Client: An arginine on one of the target's strands meets glutamates from both helices of my minibinder. The target is the preprotein translocase subunit YajC from Bacillota.

Target sequence: MMYFLSIRPQQQEQRRRAEMLRNLNPGDKIVSEGGLVGVITKVEDNVVKVRVAEKTEVEIWKTRVARVLKE

Starting binder: SEEEEDRLAREEIESDRHEVRALRIYRNKLLRRLARVEGRDAAAAARTRRDLAEARRERRAAKRHLRKDRAEYKRSFPGRPLGELDEEDDDD

Consultant: That is the target's Arg51, paired with binder Glu19 on helix 1 and Glu58 on helix 2. All structures and binding effects here are computed and would need experimental confirmation.

Client: What does Glu58→Trp + Asp90→Glu in the binder do to affinity?

Consultant: It raises predicted affinity, and this becomes the running best. Glu58 gives up its salt bridge, but tryptophan lies across the target's Arg51, Val52, Ala53 and Glu54. That broader packing probably outweighs the lost charge pair, though the substitutions aren't tested separately. Loop position 90 makes no steady contact either way.

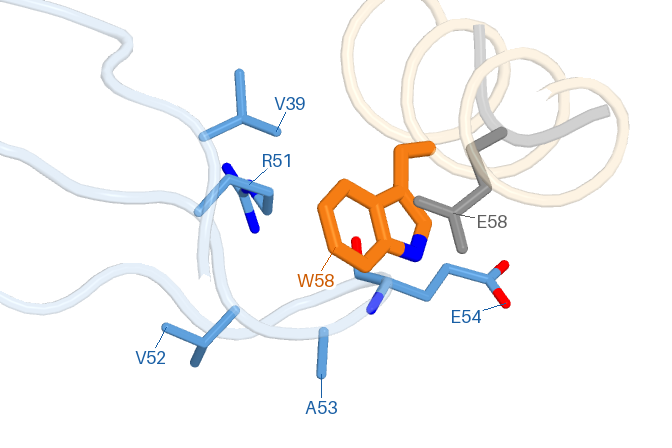
Glu58→Trp beside target Arg51 to Glu54, with the old side chain gray, the new one orange and target residues blue. These views use one predicted model apiece and draw its polar contacts as dashes; the text counts only contacts that most of the models share.

Client: Does Lys29→Gln + Ala61→Val cost us binding?

Consultant: Yes, predicted binding drops, and the pose changes. On helix 1, lysine bonds to the target's Asp28 and Gly27 backbone; neutral glutamine ends up against target Ala53. On helix 2, valine loses alanine's contact with target Glu54.

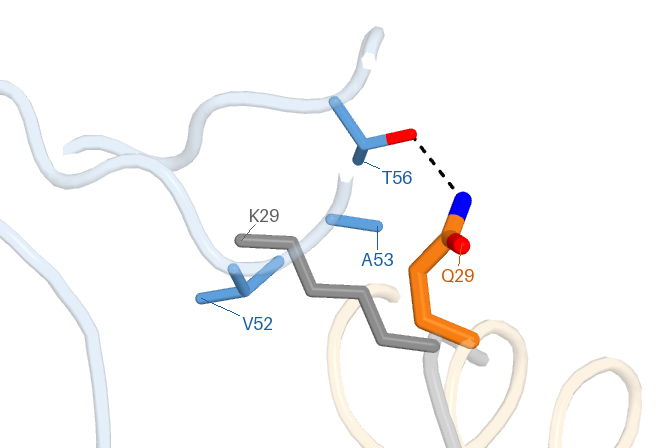
Lys29→Gln near target Val52, Ala53 and Thr56, with the old binder overlaid on the new pose.

Client: Is Ile25→Leu + Ala61→Val stronger than the running best?

Consultant: No, it is predicted to be much weaker, with no reliable placement on the target. Ile25 rests on target Gly27 and Ala61 on target Glu54; either fit may be sensitive to shape.

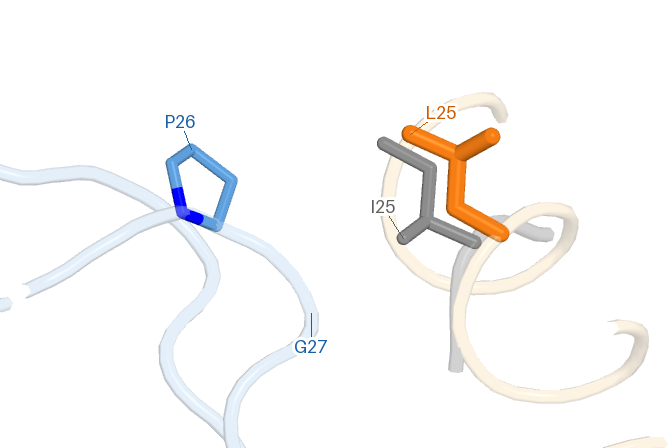
Ile25→Leu near target Pro26 and Gly27, overlaid on the earlier pose.

Client: Which way, if any, would Glu19→Ala + Arg36→Glu + Ala44→Glu move binding?

Consultant: Sharply downward in the prediction, leaving the pose uncertain. Alanine cannot keep Glu19's salt bridge to target Arg51, and an acid at 36 might repel target Glu71, which the arginine grazes. Ala44 has no steady contact to lose.

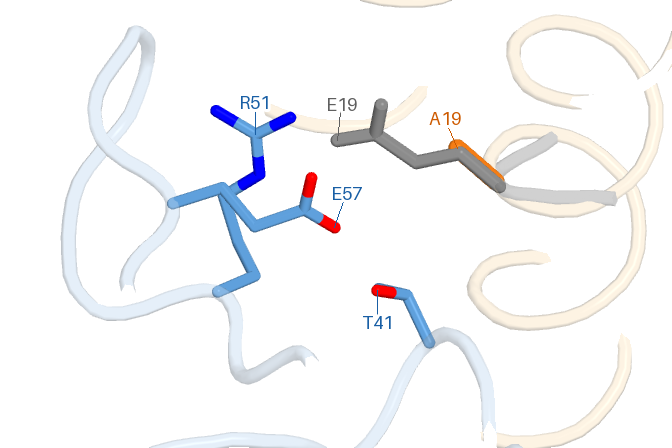
Glu19→Ala near target Thr41, Arg51 and Glu57, overlaid on the earlier pose.

Client: For Ala62→Asp + Leu66→Phe, give me the direction of any change.

Consultant: Strongly upward, as modelled, making it the running best. Where alanine has no steady contact, Asp62 on helix 2 bridges the target's Arg51 and Lys55, and binder Glu19 now reaches Lys55 too. Position 66 stays off the target, so charge pairing is the likelier explanation.

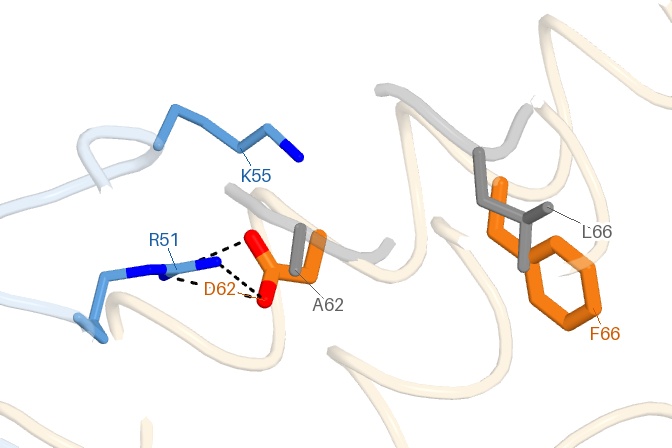
Ala62→Asp + Leu66→Phe, with target Arg51 and Lys55.

Client: What does Glu19→Tyr + Ile25→Val do to affinity?

Consultant: It lowers computed affinity greatly. Tyrosine touches target Thr41 and hydrogen-bonds to target Glu57, but forfeits both of glutamate's salt bridges, and binder Asp62 loses target Lys55. Valine still rests on target Gly27, so I suspect the missing charge.

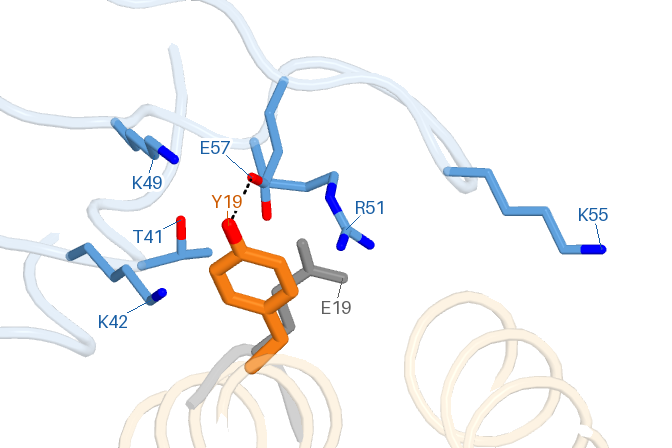
Glu19→Tyr among target Thr41, Arg51, Lys55 and Glu57.

Client: Does Asp51→Ala + Ala61→Thr cost anything?

Consultant: Yes, a great deal of predicted binding. The binder's Asp51, on helix 2, loses its salt bridge to the target's Lys29. Threonine adds a hydrogen bond to target Glu54, but the pose shifts and binder Glu19 and Asp62 both release target Lys55.

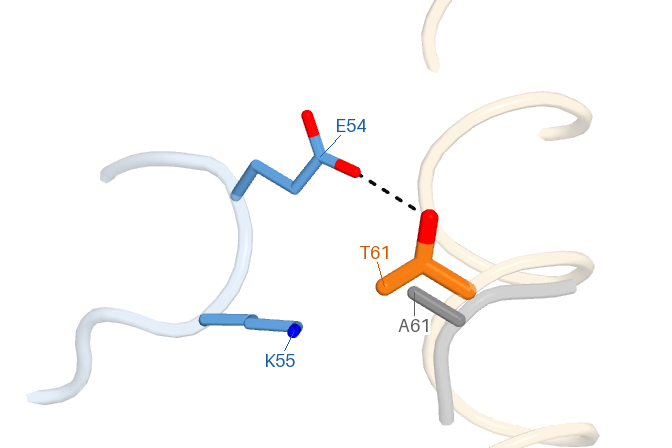
Ala61→Thr beside target Glu54 and Lys55.

Client: Is Leu23→Asp + Arg33→Asn a stronger binder?

Consultant: No, far weaker by prediction, with no dependable pose. Leu23 only brushes the target's Val39 and Arg51, while Arg33 lies against target Glu71 and hydrogen-bonds to its backbone. Asparagine may be too short for that.

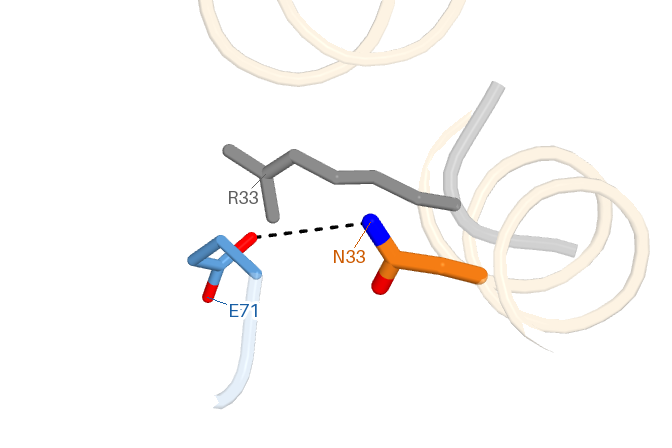
Arg33→Asn with target Glu71.

Client: Where would Tyr26→Leu + Arg36→Tyr move binding?

Consultant: Far downward, computationally, and the placement becomes unclear. Tyr26 covers the target's Gly27, Lys29 and Val39, a patch leucine may not span. Tyrosine at 36 also cannot keep arginine's salt bridge to target Glu71.

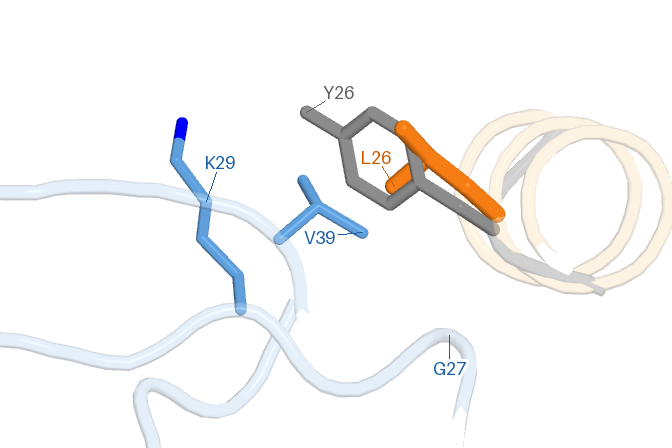
Tyr26→Leu near target Gly27, Lys29 and Val39, overlaid on the earlier pose.

Client: Give me the direction for Ser15→Asp + His65→Ala + Asp86→Glu.

Consultant: Upward: predicted binding improves, and this becomes the running best. Asp15 gains only a glancing contact with target Lys42, alanine largely gives up histidine's packing on target Lys55, and loop position 86 stays clear. These contacts don't explain the gain.

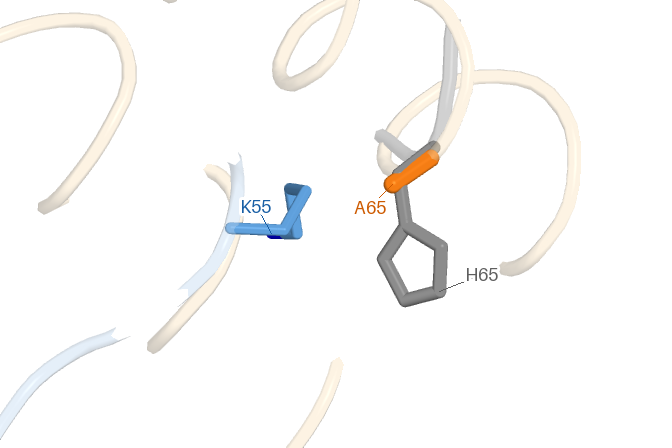
His65→Ala beside target Lys55.

Client: What does Ala22→Glu + Asp62→Ala do to affinity?

Consultant: It cuts predicted affinity steeply, and no convincing pose emerges. Asp62's two salt bridges go, and glutamate may crowd target Thr41, where Ala22 sits. Earlier designs dock with alanine at 62, so Glu22 probably shares the blame.

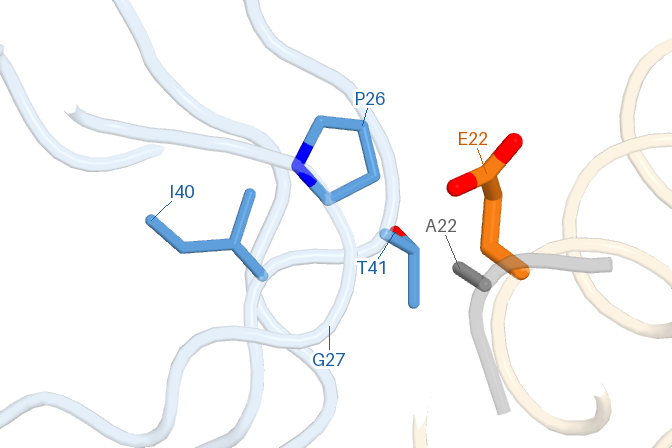
Ala22→Glu near target Pro26, Gly27, Ile40 and Thr41.

Client: Does Asp16→Asn + Arg64→Val + Ala65→Pro cost us?

Consultant: Yes, modelled binding falls. Positions 16 and 64 lose faint contacts with the target's Lys55 and Glu54, respectively. Proline grazes that lysine as alanine does, but may strain helix 2.

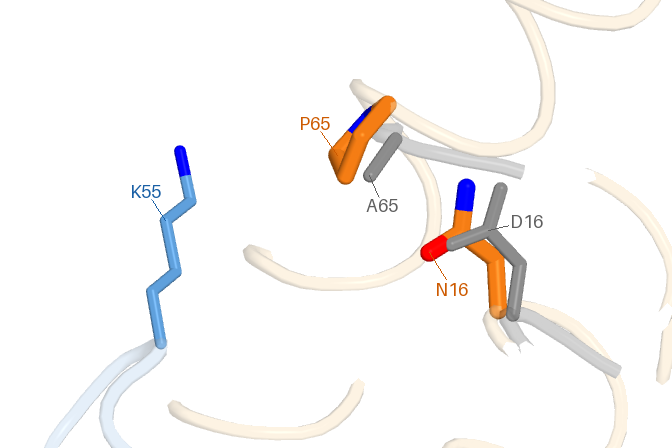
Ala65→Pro and Asp16→Asn, with target Lys55.

Client: Is Glu19→Asp + Lys29→Tyr + Asp51→Glu stronger than the running best?

Consultant: No, it is expected to be much weaker. The shorter Asp19 holds target Arg51 but misses Lys55. Tyr29 loses the salt bridge to target Asp28 and merely skims the target's C-terminus. Binder Glu51 keeps the pairing with target Lys29.

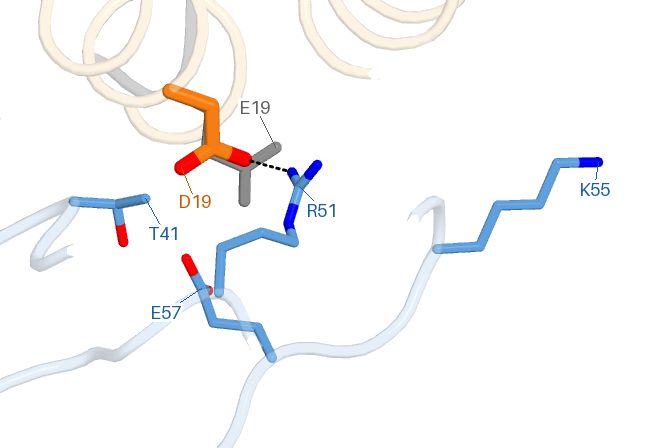
Glu19→Asp near target Thr41, Arg51, Lys55 and Glu57.

Client: In what direction would Ala22→Gly + Ile25→Met + Lys29→Leu move binding?

Consultant: Downward, according to the prediction. Glycine loosens the packing on target Thr41, methionine moves from target Gly27 to Pro26, and leucine cannot pair with target Asp28. A new salt bridge from binder Asp15 to target Lys49 apparently doesn't compensate.

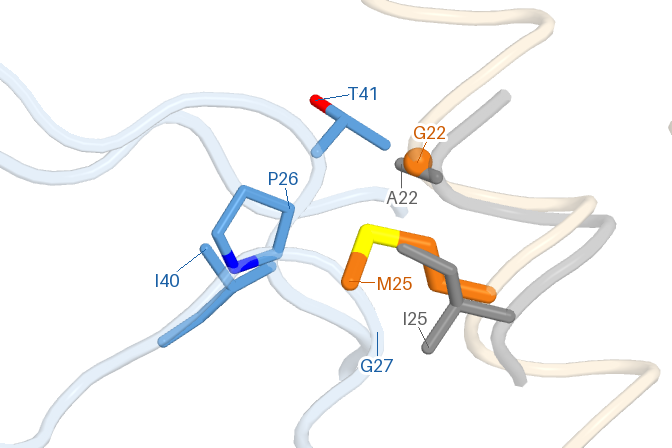
Ala22→Gly and Ile25→Met near target Pro26, Gly27, Ile40 and Thr41.

Client: And the direction for Lys29→Ala + Arg36→Lys?

Consultant: Steeply downward in computed binding. Alanine loses the salt bridge to target Asp28. Lysine at 36 keeps the positive charge but not arginine's hydrogen bond to the backbone of target Glu71, suggesting that charge alone isn't enough there.

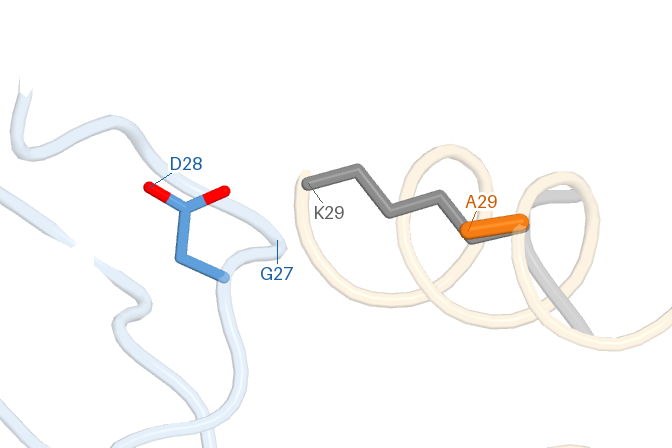
Lys29→Ala beside target Gly27 and Asp28.

Client: What does Lys29→Phe + Asp62→Tyr do to affinity?

Consultant: It lowers predicted affinity substantially, and the pose shifts. Phenylalanine settles against the target's Lys29, Val39 and Glu71, while Tyr62 finds no steady partner. The salt bridges from both positions disappear, and binder Ile25 and Tyr26 leave target Gly27.

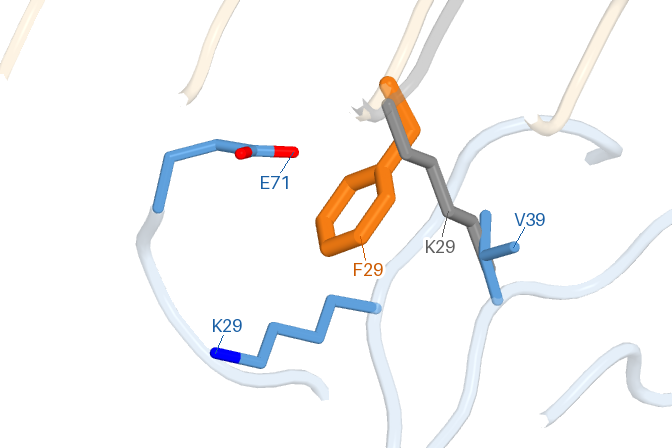
Lys29→Phe near target Lys29, Val39 and Glu71, with the old binder overlaid on the new pose.

Client: Does Lys29→Tyr + Arg33→Glu + Arg64→Glu cost us binding?

Consultant: Yes, the predicted loss is large. Tyr29 trades target Asp28 for packing on Lys70, and binder positions 33 and 36 both lose target Glu71. Position 64 loses its faint contact with target Glu54. Two arginines become acids near target glutamates, so repulsion may contribute.

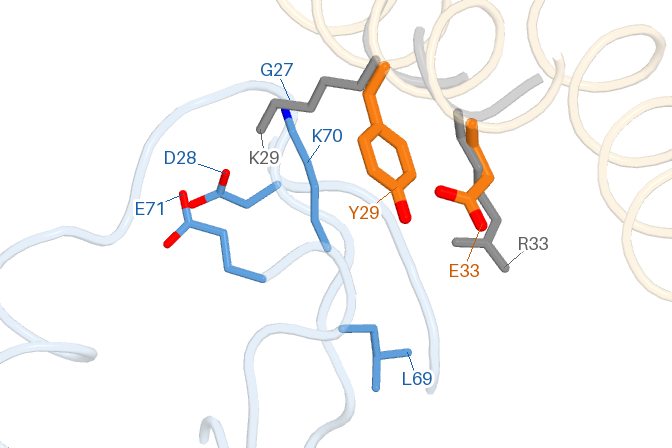
Lys29→Tyr and Arg33→Glu near target Gly27, Asp28, Lys70 and Glu71.

Client: Which design is best overall?

Consultant: The one carrying Ser15→Asp + Glu58→Trp + Ala62→Asp + His65→Ala + Leu66→Phe + Asp86→Glu + Asp90→Glu. It is predicted to bind far better than the start, with a confidently modelled interface.

Final binder: SEEEEDRLAREEIEDDRHEVRALRIYRNKLLRRLARVEGRDAAAAARTRRDLAEARRWRRADKRAFRKDRAEYKRSFPGRPLGELEEEDEDD

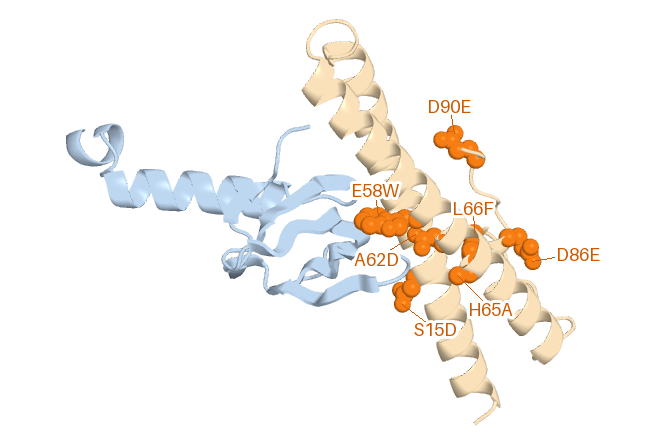
The final complex, with the target pale blue, the binder pale orange and side chains that differ from the start as orange spheres.

Client: So what does this target want from a binder?

Consultant: The predictions favor matched charges around a close-fitting patch. On the binder, Glu19 and Asp62 pair with the target's Arg51 and Lys55, and an acid at 51 meets target Lys29. Binder Lys29 pairs with target Asp28, while Arg33 and Arg36 hold the backbone of target Glu71.

For packing, they favor a broad tryptophan at 58 over target Arg51 to Glu54, tyrosine at 26 over target Gly27, Lys29 and Val39, isoleucine at 25, and small alanines at 22 and 61.

They disfavor shortening or neutralizing Glu19, replacing binder Lys29, enlarging those alanines, and trading salt bridges for aromatic rings at 19, 29 or 62. Since substitutions always come in groups here, each single-position preference remains an inference.